# A Nanobody Interface with Tubulin Polymerization-Promoting Protein Family Member 3

A protein surface that mixes hydrophobic and charged side chains poses a double problem: a binder must cover the nonpolar groups without stripping water from charges that it cannot pair. The site studied here, on tubulin polymerization-promoting protein family member 3, presented such a mixture across helices and loops. All structures and binding effects described below came from computation rather than experiment.

Target sequence: MAENADMEQLLTAFRKFAVHGDTKATGKDLTGKNWAKLCKDCKIIDGKNITGTDVDIVFSKVKQKTSRVINYEEFQKALEELAPKRFKGQSKEESRYSQH

Starting nanobody: DVQLVESGGGLVQAGGSLRLSCAASGFTLENAIIYWGRQAPGKGREWVSGIIEIIGFPAYAKSVKGRFTISRDNAKNTLYLQMNNLKPEDTALYYCARKDDDDPSIFYWGQGTQVTVSS

Folding the sequences together gives this model.
């Protein structure tokens, strides 16, 4: 139940950005420009741990060599590549604990 | 007040399964940068799994991918970690953690729930 909502949310975000600014888009592929916009709008690009350059590099890494787009599977791989940067950098020891 | 309360830990044999829960209060889990971490005896904290909040994408550390599944129930404001095929090296204090919305250097942790995997 909760897992299905998250999967629907992910696919919905992919399709929304796959068609952004393109009247002929089918919603099956995501351009580099729209991938970067997704990362910015979803605050994956946060100005500290993940930059626009980081997401551009990851896009190039997961796309097929001659392609200018990524499909849903490659999109998931791109997020997987970025995840350590979003979380691992934040896992440094901090002085705060849960506040009551 | 921000509060995170972990539960579901215990003693389990290698190959077994456990499901951890993290009940969150004082904030809306759906909009938060929240994740599972663990700390083995005498070791530093290790990131285990998180969900990229807005798009709901689950991510995993290499050591647990394929064995652990993160999920959330936004209606219950609760984060879960399903752990399958547990190994002795998974023995650790498991905690959920949240990144502060305004200051990315500030984190909140729960007290954790102990997972012990016997060989």
């Amino acid at each position: 139940m909760a897992e299905n909502a998250d999967m629907e949310q992910l696919l919905t975000a992919f399709r929304k950005f796959a068609v952004h600014g393109d009247t002929k888009a089918t919603g099956k592929d995501l351009t580099g420009k729209n991938w970067a916009k997704l990362c910015k709008d979803c605050k994956i690009i946060d100005g500290k741990n993940i930059t626009g350059t980081d997401v551009d590099i990851v896009f190039s890494k997961v796309k097929q060599k001659t392609s200018r787009v990524i499909n849903y599977e490659e999109f998931q791989k791109a997020l997987e590549e970025l995840a350590p940067k979003r979380f691992k950098g934040q896992s440094k020891e901090e002085s705060r604990y849960s506040q009551h | 007040d921000v509060q995170l309360v972990e539960s579901g830990g215990g003693l389990v044999q290698a190959g077994g399964s456990l499901r951890l829960s993290c009940a969150a209060s004082g904030f809306t889990l759906e909009n938060a940068i929240i994740y599972w971490g663990r700390q083995a005896p005498g070791k530093g904290r290790e990131w285990v799994s998180g969900i990229i909040e807005i798009i709901g994408f689950p991510a995993y550390a290499k050591s647990v991918k394929g064995r652990f599944t993160i999920s959330r129930d936004n209606a219950k404001n609760t984060l879960y970690l399903q752990m399958n095929n547990l190994k002795p090296e998974d023995t650790a204090l498991y905690y959920c953690a949240r990144k502060d919305d305004d200051d990315p250097s500030i984190f909140y942790w729960g007290q954790g729930t102990q997972v012990t995997v016997s060989s």

Residues were numbered sequentially along each chain, not by an antibody convention. Each design was made from, and compared with, the best sequence up to that point, called the baseline.

In the starting model, binder I33 and Y35 in the first complementarity-determining region (CDR1), W47 in the framework and I52 in CDR2 gathered around target F87. Binder I55 and F57, also in CDR2, covered target L10 and L79. Salt bridges joined binder E53, K65, R72 and K99 to target R86, E80, D6 and D46, respectively.

## The CDR2 and CDR3 loops

Design 1 combined E to D at position 53 in CDR2 with I to P at position 106 in CDR3, and predicted affinity fell. Binder E53 had paired with target R86, while binder I106 had no stable partner. The mutant could not be placed reliably on the target, so contacts could not show which mutation was responsible.

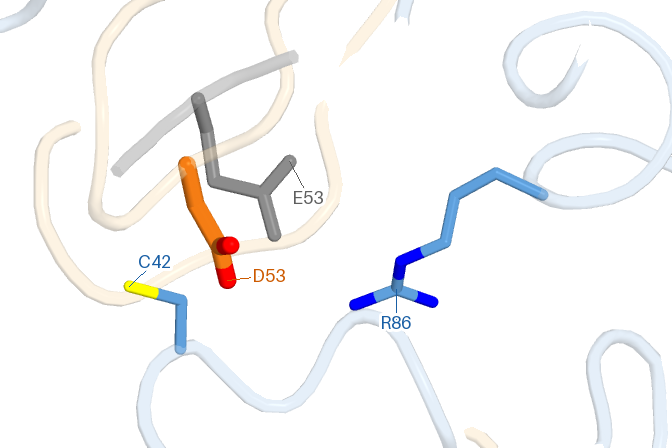
E to D at binder position 53, with the old side chain in gray, the new one in orange, and target C42 and R86 in blue. The close-ups each come from a single predicted structure, whose polar contacts are dashed; a bond that most other predictions lack is treated as absent in the text.

Design 2, F to W at position 107 in CDR3, also lowered predicted affinity. The phenylalanine had rested against target Q90 and E94. The larger indole may have fitted poorly in this background, but the binding geometry was too uncertain to tell.

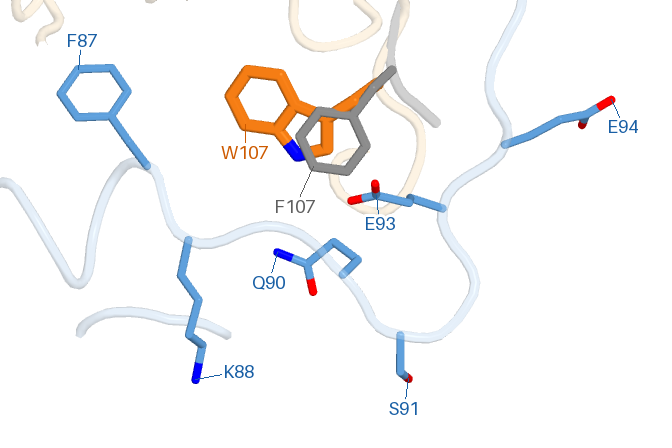
F to W at binder position 107, with target F87, K88, Q90, S91, E93 and E94.

In design 3, I to H at position 54 in CDR2 left predicted affinity about the same. Histidine, like isoleucine, lay against target C42 and hydrogen-bonded through its backbone to target Q9, suggesting that neither contact required an aliphatic side chain. A new backbone hydrogen bond between binder F107 and target R96 brought no evident benefit, and the starting sequence remained the baseline.

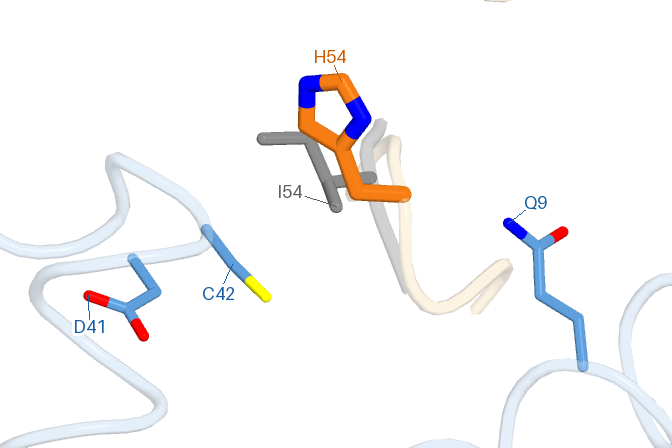
I to H at binder position 54, with target Q9, D41 and C42.

Design 4 carried L to F at position 29 in CDR1, together with K to D at position 99, I to L at position 106 and F to W at position 107 in CDR3. Predicted affinity rose sharply. The charge reversal at binder position 99 exchanged a salt bridge to target D46 for one to target R86, which binder E53 released, and added a hydrogen bond to target Q90. Binder L106 reached target S95 and Y97. Binder W107 lay along target E93, S95 and R96 and made a backbone hydrogen bond with target Y97, while position 29 still had no lasting contact.

Since tryptophan alone had been unfavorable, its effect probably depended on its neighbors, although no single mutation could be credited. All four entered the baseline.

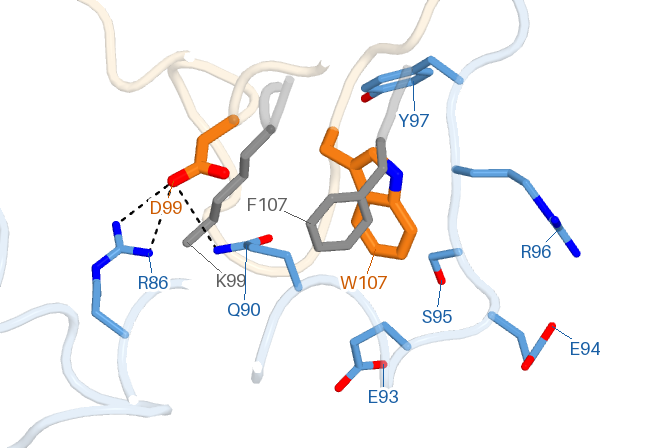
F to W at binder position 107 and K to D at position 99, with target R86, Q90 and E93 through Y97.

Design 5 introduced I to L at position 54, F to W at position 57 and A to V at position 59 in CDR2, plus W to Y at position 107. Predicted affinity fell steeply. Binder L54 added target D41 but lost its hydrogen bond to target Q9, binder W57 traded target E80 and A83 for M7 and Q76, and binder V59 pressed closer to target A83 and F87. The backbone bonds from binder positions 55 and 107 to target L10 and Y97 disappeared. Added bulk may have unseated CDR2, but this could not be separated from the CDR3 mutation, and none was kept.

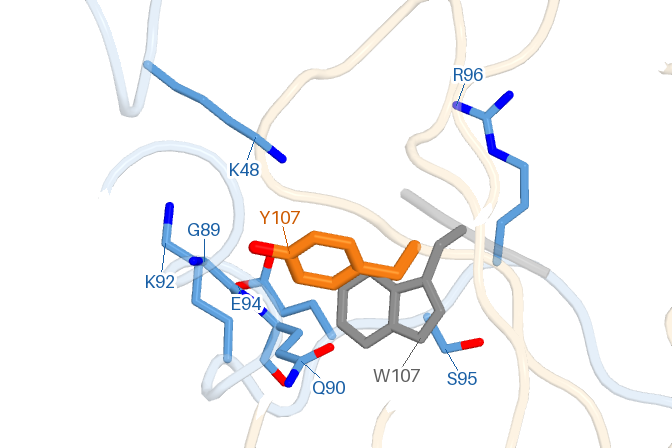
W to Y at binder position 107, with target K48, G89, Q90, K92, E94, S95 and R96.

Design 6 made the single mutation I to A at position 54, and predicted affinity rose. Alanine still touched target C42, although its backbone bond to target Q9 was absent from this model. Elsewhere, binder A59 settled against target F87 and binder D101 formed a salt bridge with target K43. A methyl group appeared sufficient here, perhaps letting the nanobody seat better than isoleucine or histidine did. The alanine was carried forward.

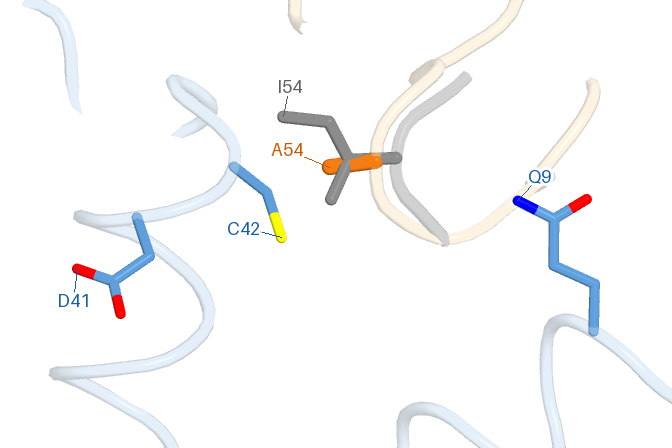
I to A at binder position 54, with target Q9, D41 and C42.

## CDR1 and the loops beside it

Design 7 paired I to A at position 34 in CDR1 with E to D at position 53, which raised predicted affinity. Local contacts did not explain this: binder position 34 still only grazed target F87, and position 53 kept a backbone hydrogen bond to target Q9. The nanobody shifted, however, bringing binder I33 onto target R86 and binder D99 into a salt bridge with target K43. The move also put binder R98 near that like-charged lysine and broke the salt bridge between binder K65 and target E80. The smaller side chains may have acted through loop shape. Both joined the baseline.

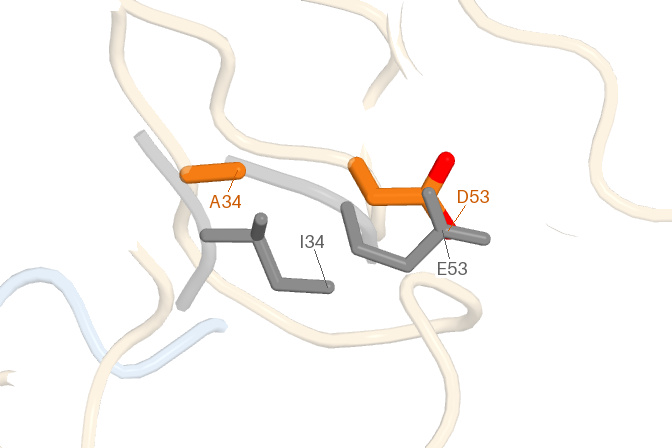
E to D at binder position 53 and I to A at position 34, with no target residue near enough to be drawn.

Design 8 combined A to H at position 34, G to N at position 56 in CDR2, and P to Q at position 104 and Y to D at position 108 in CDR3. A large fall in predicted affinity followed. Binder H34 stayed at the margin of target F87, and binder N56 gained hydrogen bonds to target D6 and Q9. In CDR3, the proline's contacts with target D46 and R86 vanished, as did the tyrosine's with target K92. The nanobody moved, leaving binder D99 near target D46, another acid. Lost packing and charge repulsion plausibly outweighed the new hydrogen bonds, and the baseline stood.

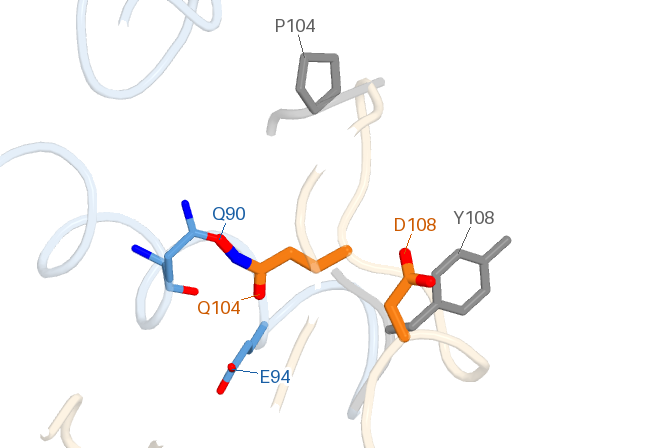
P to Q at binder position 104 and Y to D at position 108, with the old binder overlaid on the new pose and target Q90 and E94 shown.

With D to E at position 102 in CDR3, design 9 showed essentially no change in predicted affinity. Aspartate had no consistent partner, and the longer glutamate only brushed target K92, as might be expected at the edge of an interface. The aspartate stayed.

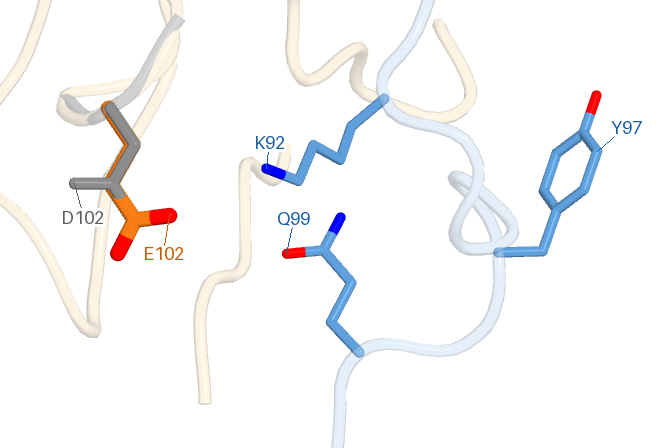
D to E at binder position 102, with target K92, Y97 and Q99.

Design 10 joined I to L at position 33 in CDR1 to W to F at position 107, and predicted affinity held level. Leucine preserved the packing against target K43, R86 and F87. Binder W107 had by now come to lie along target F87 through Q90, with backbone bonds to target Q90 and K92, whereas phenylalanine rested on target S95 in a shifted complex. Renewed contacts of binder I52 with target F87 and binder K65 with target E80 may have compensated. Neither mutation was retained.

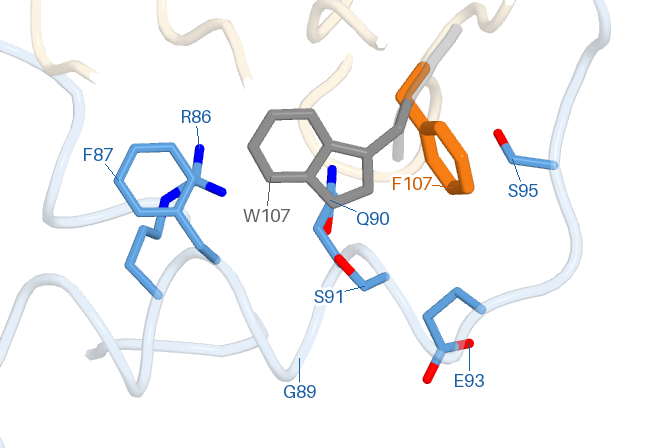
W to F at binder position 107, with target R86, F87, G89, Q90, S91, E93 and S95.

## Contacts along the target helices and loops

In design 11, D to P at position 53 sent predicted affinity far below the baseline. The backbone hydrogen bond to target Q9 survived, but the nanobody moved, separating binder I33 from target R86 and binder I55 from target C42. Proline restricts backbone rotation and lacks an amide hydrogen, so it may have distorted a CDR2 conformation available to both aspartate and glutamate. It was discarded.

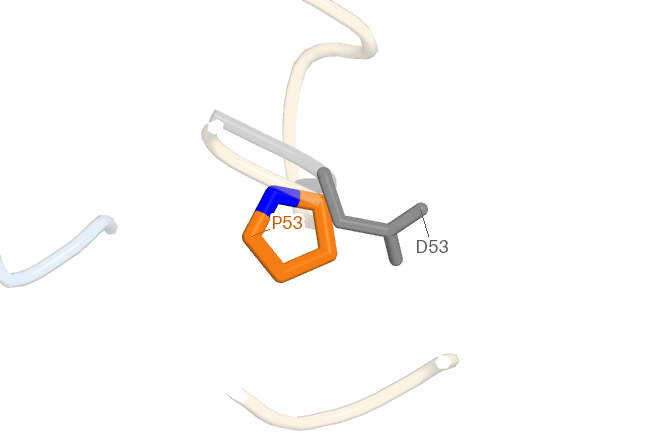
D to P at binder position 53, with no target residue close enough to appear.

Design 12, L to G at position 106, made little difference to predicted affinity. Leucine had leaned on target K92 and Y97, while glycine scarcely reached K92. Binder D99 lost its salt bridge to target R86 as binder D101 gained one to target K43. The leucine's packing therefore seemed dispensable or replaceable, although it remained in the baseline.

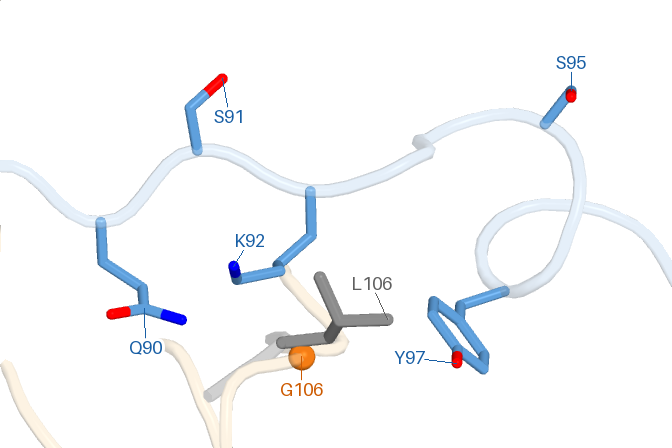
L to G at binder position 106, with target Q90, S91, K92, S95 and Y97.

Design 13 changed P to L at position 58 in CDR2, and predicted affinity rose. Proline had made no persistent contact, whereas leucine packed against target D6. Binder P104 also gained target K43, and binder R98 drew away from that lysine, while binder A54 and I55 left target C42. New packing, a freer backbone and reduced repulsion could each have contributed. This design became the baseline.

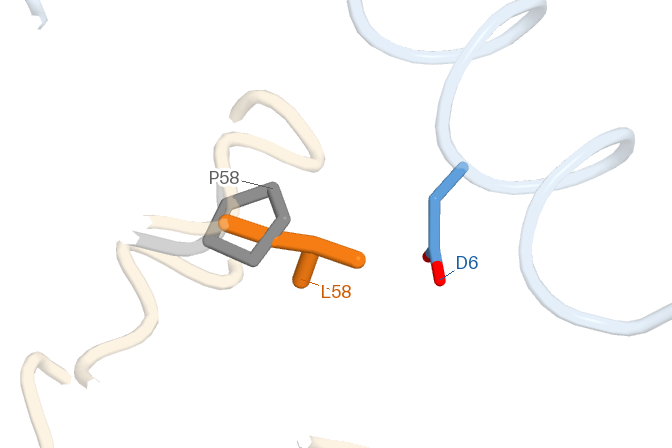
P to L at binder position 58, with target D6.

Design 14 made the W to F mutation at position 107 alone, with no appreciable change in predicted affinity. Phenylalanine gave up packing on target R86 and F87 and the hydrogen bond to target K88. It still covered target K88 and G89 and kept the backbone bonds to target Q90 and K92. Binder I52 meanwhile regained target F87, and binder D99 lost its salt bridge to target R86. Either aromatic ring appeared adequate in this setting, and tryptophan stayed.

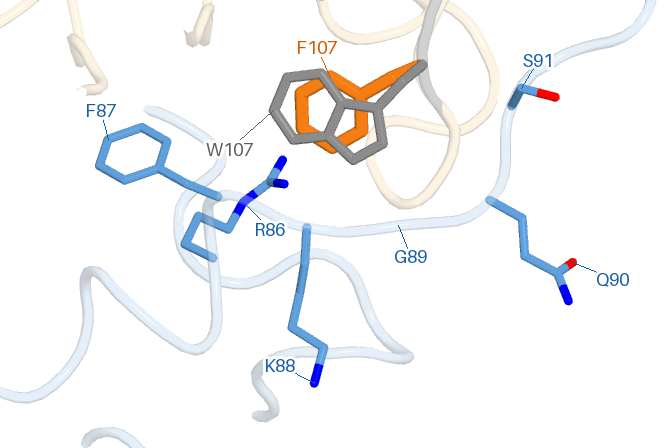
W to F at binder position 107, with target R86 through S91.

For design 15, P to N at position 104, predicted affinity was again similar to the baseline. Asparagine lost the contact with target D46 but preserved the packing on target K43 and the backbone hydrogen bond to target R86. The proline ring thus seemed inessential, though the mutation was not adopted.

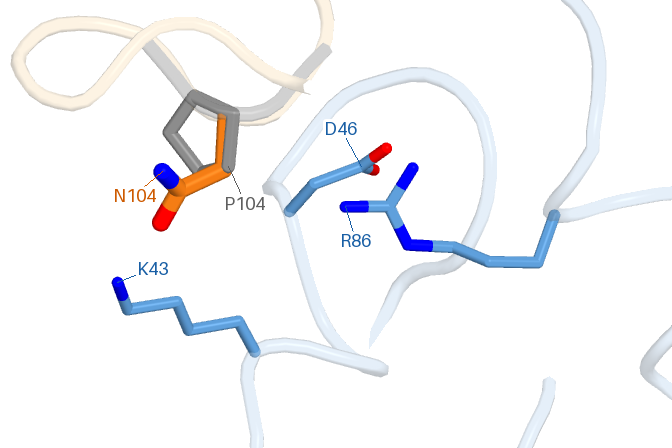
P to N at binder position 104, with target K43, D46 and R86.

Design 16, A to L at position 59, lowered predicted affinity. Alanine had only skimmed target A83 and F87, while leucine pressed on target E80, P84 and F87, and binder I33 lost its contact with target K43. The larger side chain may have acted as a wedge, adding local contact at the expense of overall fit. Alanine was kept.

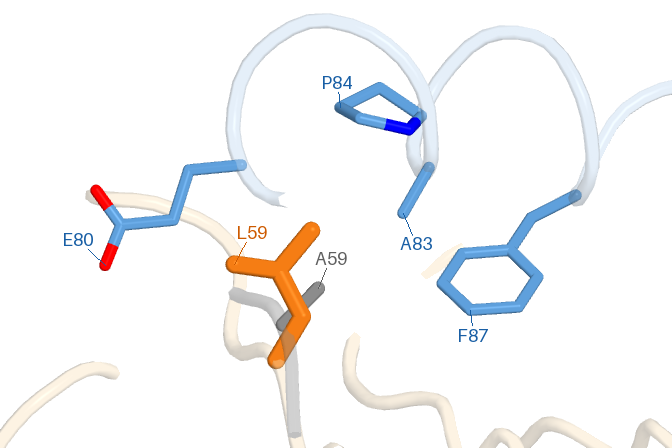
A to L at binder position 59, with target E80, A83, P84 and F87.

In design 17, G to T at position 56 caused predicted affinity to fall. Threonine packed against target D6 and Q9, which glycine had hardly touched, and hydrogen-bonded to Q9. However, the backbone bonds from binder D53 and A54 to target Q9, and from binder I55 to target L10, were lost. Glycine probably permitted the close approach of this backbone, a reading consistent with the asparagine in design 8, which also gained bonds while binder D53 lost its own. The mutation was not kept.

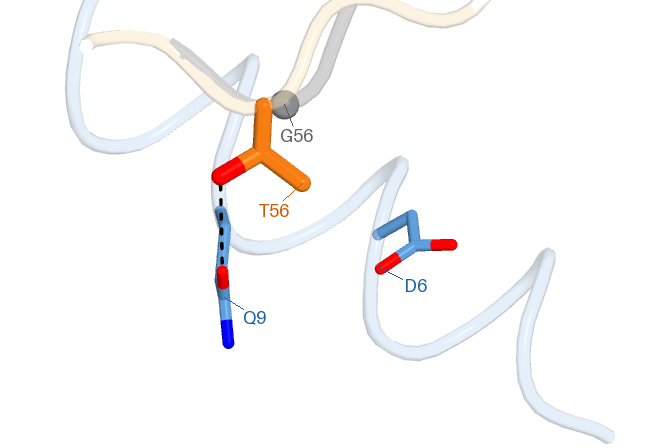
G to T at binder position 56, with target D6 and Q9.

## The assembled interface

Design 13 was the best overall, with a confidently modelled interface and a predicted affinity far above that of the starting nanobody. It differed from the start in carrying F29, A34, D53, A54, L58, D99, L106 and W107.

Final nanobody: DVQLVESGGGLVQAGGSLRLSCAASGFTFENAIAYWGRQAPGKGREWVSGIIDAIGFLAYAKSVKGRFTISRDNAKNTLYLQMNNLKPEDTALYYCARDDDDDPSLWYWGQGTQVTVSS

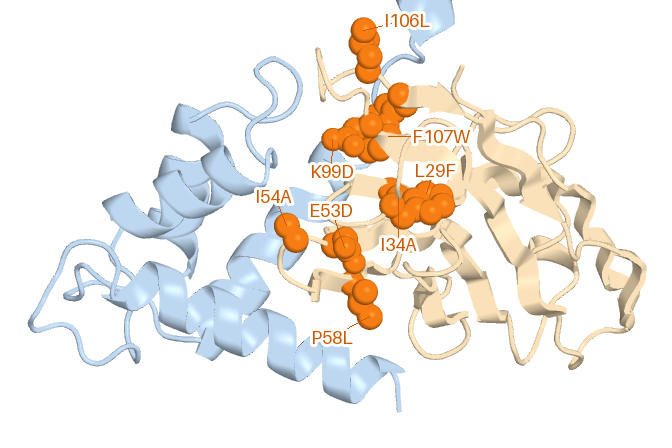
The whole final complex, with the target in pale blue, the binder in pale orange and the side chains that differ from the start as orange spheres.

The predictions favored a binder that covered both hydrophobic patches, with aliphatic or aromatic side chains at positions 33, 35 and 47 around target F87, and at positions 55 and 57 over target L10 and L79. In CDR2, whose backbone bonded to target Q9 and L10, they favored alanine at positions 54 and 59, glycine at position 56, and leucine at position 58 against target D6.

In CDR3, the favored arrangement placed an aromatic residue, tryptophan or phenylalanine, at position 107 along the target loop around K88 and G89. Binder D99 and D100 faced target R86 and K92, although the R86 salt bridge could be lost without evident cost, and positions 102, 104 and 106 each tolerated the single mutation tried. The predictions argued against proline at position 53, a side chain at position 56 and bulk at position 59, where even added contacts came with lower predicted affinity.